Substitutions in a minibinder against a DUF4296 domain-containing protein

The target was a DUF4296 domain-containing protein from Arenibacter.

Target sequence: MVKYLLPLILLFLISCNEEVVKKPKNLIQKDKMVSVLYDISLLNAGRSINQNILNEYDIVPMEYIYEKHGIDSLQLVNSDTYYASLPIVYEAIYTEVKERLENEEASINAKKEEAAKKASEKATELKKADSDEAKDGLPKT

Starting minibinder sequence: SKEEEKAFKKALKMVLKGEHPSDAVEFLIENGDGILADSIQEIIKKAIKQFKQFKKNLNSSPVIKEFLQ

Computed backbone of the complex, before any changes:
């Protein structure tokens, strides 16, 4: 009995931790990581559209994103390294960022369409009101 | 131009404020600032395109690596 107990105990010790990359003590939680990466994607997109804003001292820097989320660069590097070691989790985080961006674009399109519709309706009302006023207000006899 | 660059900087700051960009766009349209609203939409469209490229190159995530140094 004792001679079989030691191999079983050693087997349990081997399966103690399956993570290859060590989890940081200050790991950015997934929901916050999504929000951080969302903001970084907006900054990166803005810089790629207008290269001239990269040459201004008052541009929105990464330090703004760090301050906004209460994080630092090392924390972000370590958290990204950890999540990147978990391909399914990493893909889910990036998919969530992409979905948030797509939802915002769809909402923007809807709000622009609504605004264009309201502007068209107002222009038609003003044209009709001007036409009706001219016909009623000025007898030509 | 200097006015277009100023508007674009303001648009970038607004979308990074943590508000929904679509709410910012709605407010700007209602206040007659369509140029700034269009700038916000352009940023969102560009960000989406960058994420389509990310899926093709999962092992090299370009979104974050340039900013982690």
């Amino acid at each position: 009995m004792v001679k079989y107990l030691l191999p079983l105990i050693l087997l349990f010790l081997i399966s103690c931790n399956e993570e290859v990359v060590k989890k940081p003590k200050n790991l950015i939680q997934k929901d916050k990581m999504v929000s951080v990466l969302y903001d970084i994607s907006l900054l990166n997109a803005g810089r790629s559209i207008n290269q001239n804003i990269l040459n201004e001292y008052d541009i929105v820097p990464m330090e703004y994103i760090y301050e906004k989320h209460g994080i630092d660069s090392l924390q972000l590097v370590n958290s990204d390294t950890y999540y990147a070691s978990l391909p399914i989790v990493y893909e889910a985080i990036y998919t969530e960022v992409k979905e948030r961006l797509e939802n915002e674009e769809a909402s923007i399109n809807a709000k622009k369409e609504e605004a264009a519709k309201k502007a068209s309706e107002k222009a038609t009302e003003l044209k009709k009101a001007d036409s009706d006023e001219a016909k009623d207000g000025l007898p030509k006899t | 131009s200097k006015e277009e660059e100023k508007a674009f900087k303001k648009a970038l700051k607004m979308v990074l404020k943590g508000e929904h960009p679509s709410d910012a766009v709605e407010f700007l349209i209602e206040n007659g600032d369509g140029i700034l609203a269009d700038s916000i939409q352009e940023i969102i469209k560009k960000a989406i395109k960058q994420f389509k490229q990310f899926k093709k190159n999962l092992n090299s995530s370009p979104v974050i690596k340039e900013f982690l140094q």

Every structure was modelled, and every effect on binding was predicted from those models rather than measured.

Trial 1, K13D/L16I/D23E/V25T, was predicted to be harmless, leaving the starting design as the current lead. Binder I16 stayed against target L42, V60 and Y64 while trading D39 for L43, and binder D13 settled against target I59 and V60. The longer acid at binder position 23 lost the salt bridge to target K111, while threonine, similar in shape to valine, still met target I108. Gains and losses may have cancelled.

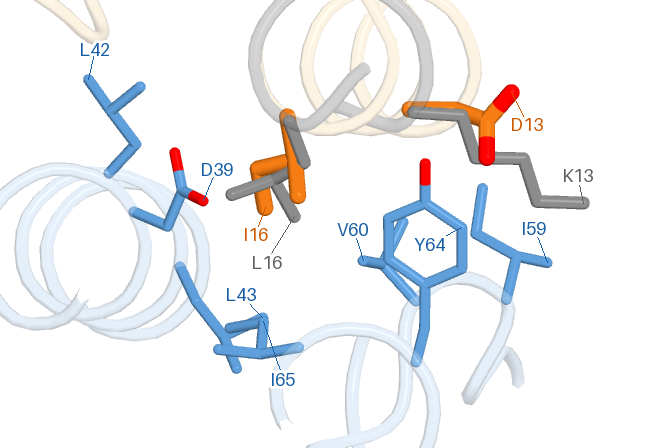
L16I and K13D near target L42, L43, I59, V60 and Y64, with old side chains gray, new ones orange and target residues blue. Here and below, any dashes link polar atoms that lie close in one sampled model; the discussion ignores those that don't recur across predictions.

In trial 2, K13I/H20F/I40N/Q41G was predicted to be very harmful and was dropped. Binder H20 had hydrogen-bonded to target E104, whereas phenylalanine found no lasting partner. Glycine removed the amide through which binder Q41 had bonded to target N109 and K112. Binder I13 met target Y57, and position 40 remained peripheral. The lost hydrogen bonds were a plausible cause, though no substitution was isolated.

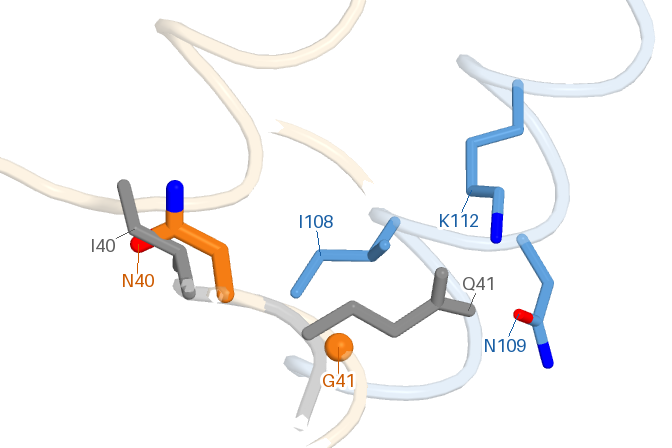
Q41G and I40N beside target I108, N109 and K112.

Trial 3 tested P21A, which came out neutral in the prediction and was not kept. At the start of the binder's second helix, alanine preserved the contact with target E104 and added a backbone hydrogen bond to it, plausibly through the amide hydrogen that proline lacks. Neighbouring binder S22 lost a hydrogen bond to the same glutamate, perhaps offsetting the gain.

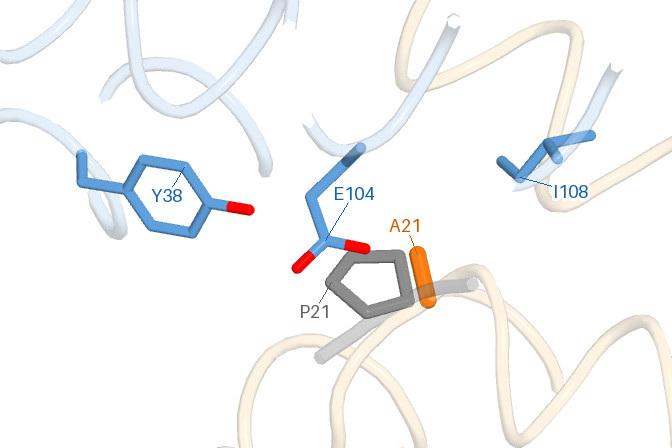
P21A with target Y38, E104 and I108.

I43L/K46R/Q50K/F67Q, in trial 4, was predicted to be harmless, and the current lead stood. In the binder's fourth helix, F67 had covered target I40, L43, N44, R47 and M62; glutamine reached only N44, with a hydrogen bond. In the third helix, position 43 shifted from target L42 to A45, R46 stayed against target A45 and I49, and K50 met target N44. The broad aromatic contact appeared dispensable in this combination.

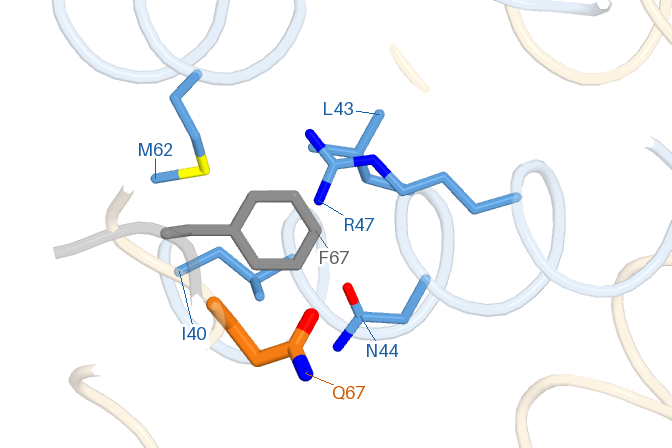
F67Q near target I40, L43, N44, R47 and M62.

Trial 5 introduced F8L, which was predicted to be helpful and gave the new current lead. Phenylalanine in the binder's first helix had rested against target G46, I49 and N50. Leucine kept I49 and N50 but exchanged G46 for I53, which binder E5 left as it formed a hydrogen bond to target N52. Binder K13 also gained a salt bridge to target D58, and binder Q50 a hydrogen bond to target N44. The smaller aliphatic side chain probably fitted better beside the target's isoleucines.

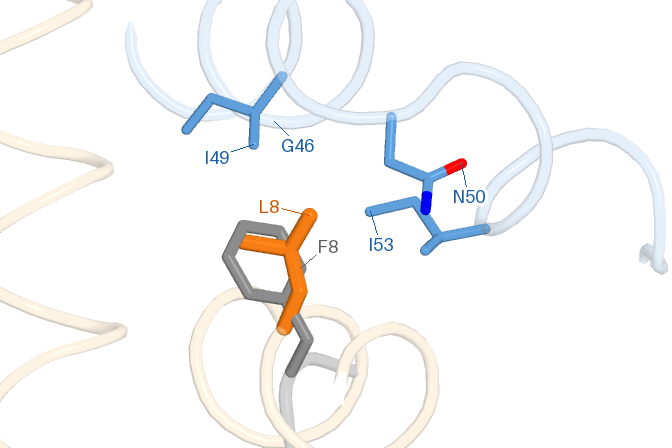
F8L among target G46, I49, N50 and I53.

For trial 6, E5Q/K17E/Q41L/F54R, the predicted effect was neutral, and nothing was carried forward. Binder Q5 lost the bond to target N52, binder E17 leaned on target Y64, and binder R54 had no stable partner. Leucine at binder position 41 retained target I108 without the hydrogen bonds to N109 and K112, suggesting that their loss alone did not explain trial 2.

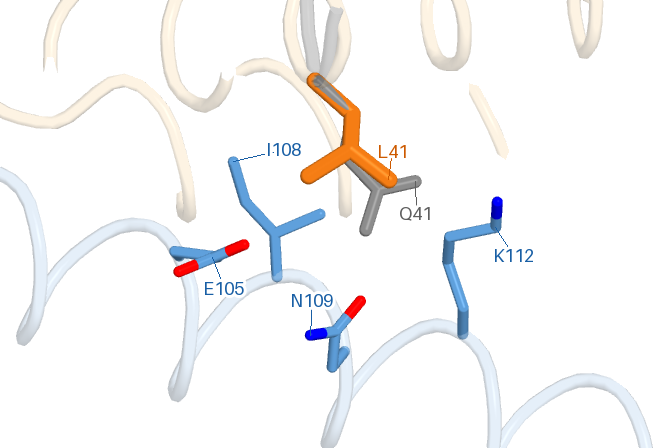
Q41L with target E105, I108, N109 and K112.

I29L alone, in trial 7, was predicted to be harmless but was not adopted. Isoleucine in the binder's second helix had touched target K112, and leucine also reached A115. This small extension by an equally sized hydrophobic residue apparently mattered little.

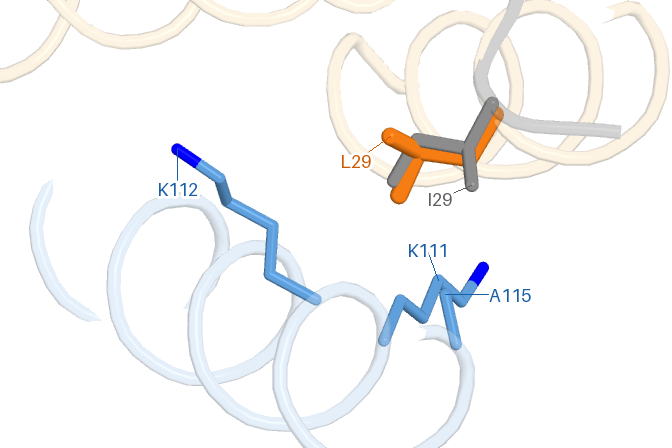
I29L beside target K111, K112 and A115.

Trial 8 reversed a charge with E66K, predicted to make no real difference, so the current lead remained. Binder E66, in the fourth helix, had only grazed target R47, and lysine made no persistent contact. The position was probably too peripheral for its charge to count.

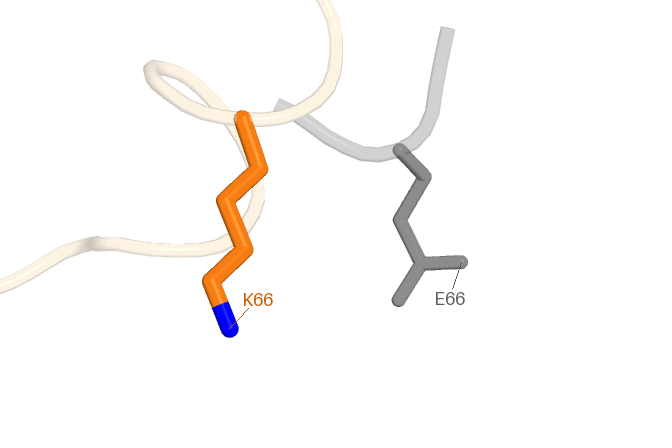
E66K, with the old binder laid onto the new pose and no target residue close enough to be drawn.

Trial 9 combined L16F/P21W/I44P/L58F, a set predicted to be strongly harmful and discarded. Binder L16 had engaged target D39, L42, Y64 and K68, but phenylalanine held only Y64. Binder position 44 moved from target L101 and E105 to L42 and I108. Added contacts, from binder W21 to target L42 and binder F58 to target P87 and Y90, did not compensate. Proline may have distorted the third helix and the larger rings may have shifted the fit, but these effects could not be separated.

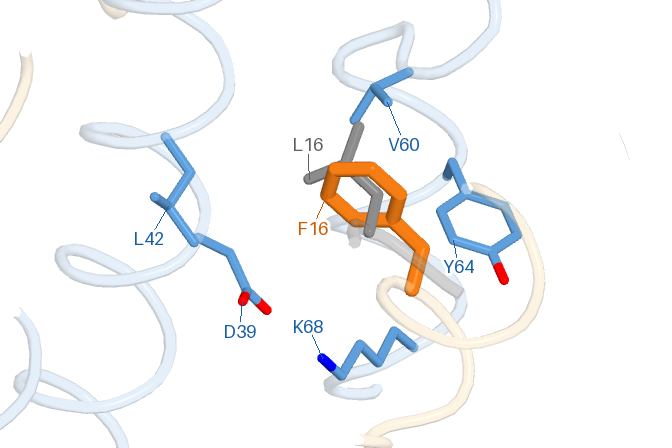
L16F near target D39, L42, V60, Y64 and K68.

In trial 10, F51A/F54A/S60M/S61H was predicted to be harmless, though it did not replace the current lead. Binder F51 had spanned target S41, Y94, V97, K98 and L101, while alanine touched only K98. Binder H61 lacked serine's hydrogen bonds to target D80, Y90 and Y94. Binder A54 met target Y94, and binder M60 stayed marginal. The contacts did not explain why such losses were tolerated.

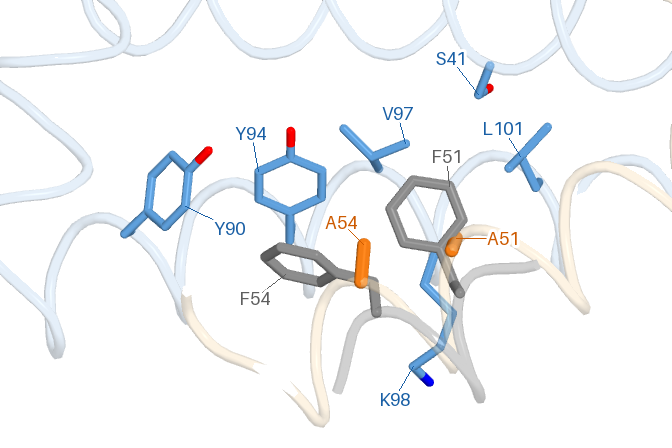
F51A and F54A facing target S41, Y90, Y94, V97, K98 and L101.

The prediction for trial 11, E42K, was neutral, and glutamate was retained. Both side chains at this third-helix position lay against target I49. That contact presumably used their methylene groups, making the terminal charge unimportant.

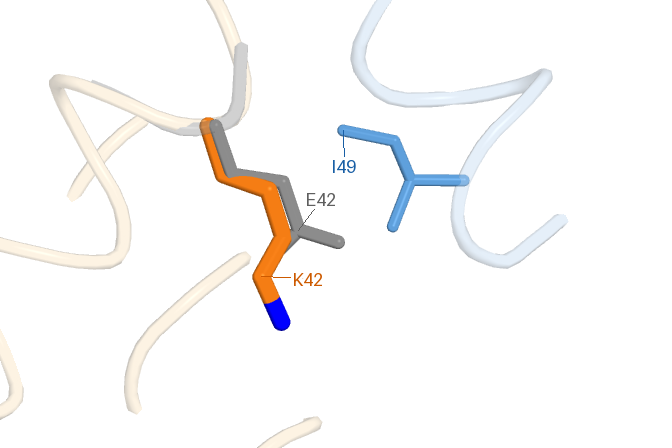
E42K next to target I49.

Trial 12, P21F, was predicted to be harmful and was set aside. Phenylalanine gained a backbone hydrogen bond to target E104 and a contact with I108. However, binder L12 and L16 lost target L42, and binder E26 approached the like-charged target E114. Since alanine had made the same kind of bond without penalty, the ring's bulk was a likelier cause than the removal of proline.

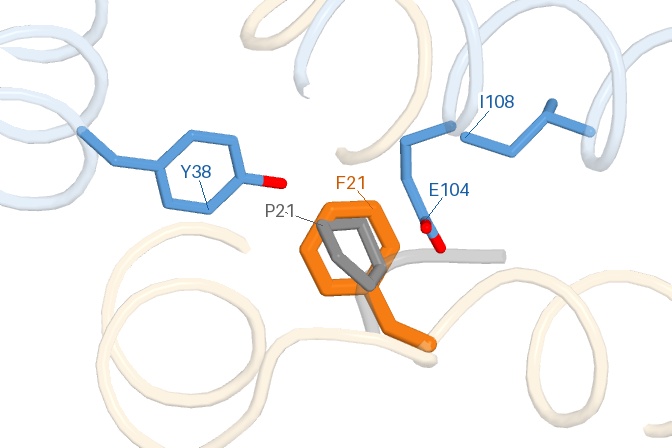
P21F with target Y38, E104 and I108.

In trial 13, I29L/I48V/F51H/K55L was predicted to be helpful, and all four substitutions joined F8L in the current lead. Binder H51 kept phenylalanine's contacts with target S41, Y94, V97, K98 and L101 and added a hydrogen bond to S41, as a flat ring with polar nitrogens can. Binder K55 had only brushed target E91, whereas leucine lay against Y94 and K98, which both offer nonpolar surface. Binder V48 preserved contact with target L101, E102 and E105, and binder L29 again reached target A115. Because I29L alone had been neutral, the gain probably involved the third-helix changes, although none could be credited individually.

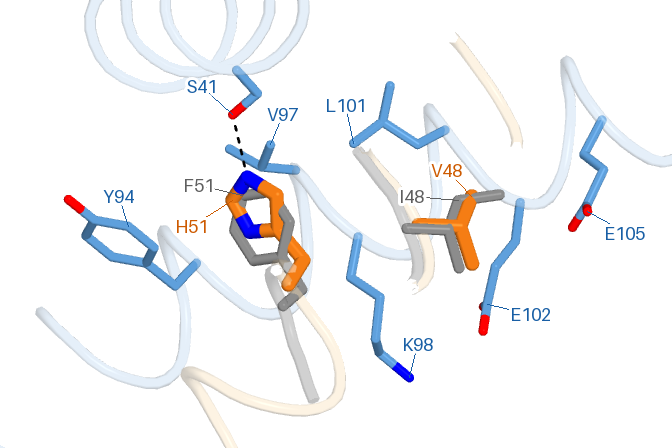
F51H and I48V against target S41, Y94, V97, K98, L101, E102 and E105.

K13E, in trial 14, was predicted to be harmless and was not taken forward. Lysine in the binder's first helix had touched target I59 and V60, and glutamate kept only V60. Binder K9 gained a salt bridge to target D58, possibly making up the difference.

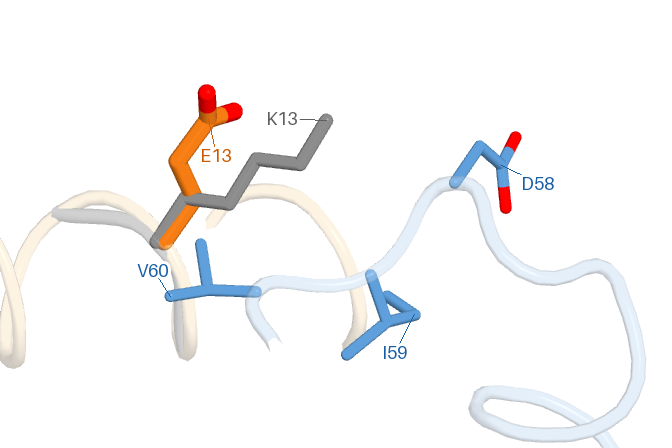
K13E beside target D58, I59 and V60.

Trial 15 applied L16F/K46E/H51F/L55E, predicted to be harmful, so the current lead was unchanged. Binder F51 lost the hydrogen bond to target S41, and binder E55 gave up target Y94 while forming a salt bridge to K98. Binder F16 added target L43 and I65, and binder E46 added target S48, but binder L12 lost target L43 and binder K52 lost its salt bridge to target E102. Undoing part of trial 13 may have been responsible, as may the extra bulk at position 16 or the reversed charge at 46.

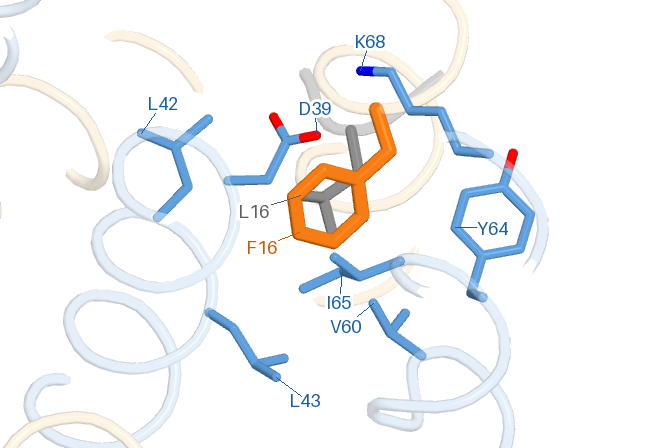
L16F among target D39, L42, L43, V60, Y64, I65 and K68.

Trial 16, S22W, was predicted to be severely harmful and was rejected. Binder S22 had sat closely against target S107, I108 and K111, hydrogen-bonding to E104 and S107. Tryptophan lost those bonds and the I108 contact. Binder H20 also parted from target E104, and binder D23 lost its salt bridge to target K111. The large indole probably pushed this end of the second helix away from the target.

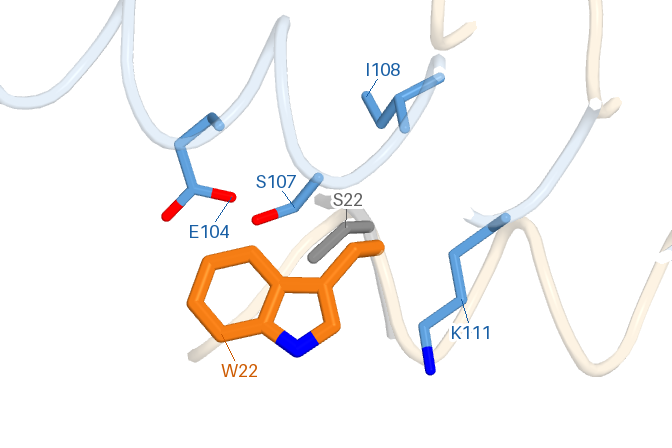
S22W near target E104, S107, I108 and K111.

The best design came from trial 13, carried F8L/I29L/I48V/F51H/K55L, and was predicted to bind far better than the start, with a confidently modelled interface.

Final sequence: SKEEEKALKKALKMVLKGEHPSDAVEFLLENGDGILADSIQEIIKKAVKQHKQFLKNLNSSPVIKEFLQ

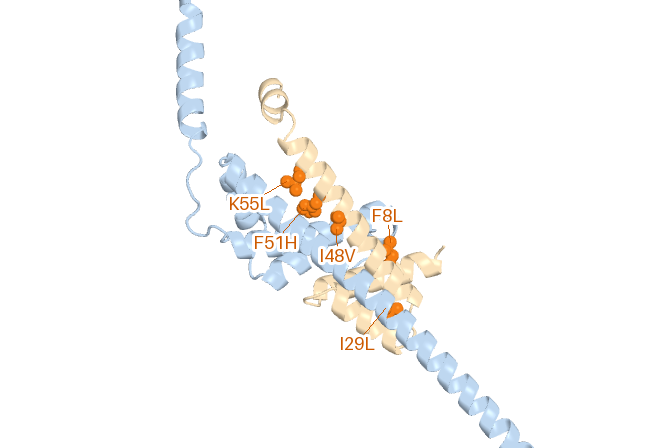
The whole final complex, with the target pale blue, the binder pale orange and side chains that differ from the start as orange spheres.

Overall, the predictions favored aliphatic side chains on the binder's first helix: leucine at 8 against target I49 and I53, and L12, V15 and L16 around target L42. Near the start of the second helix, they favored keeping binder H20 and a small polar S22 bonded to target E104, with proline or alanine between them. Along the third helix, the favored combination was valine at 48 beside target L101, histidine at 51 bonded to target S41, and leucine at 55 against target Y94 and K98. Charge reversals were tolerated at binder positions 13, 42 and 66. The predictions argued most clearly against large aromatics at binder positions 21 and 22, and less certainly against phenylalanine at 16 or 20, glycine at 41 and proline at 44, which appeared only alongside other substitutions.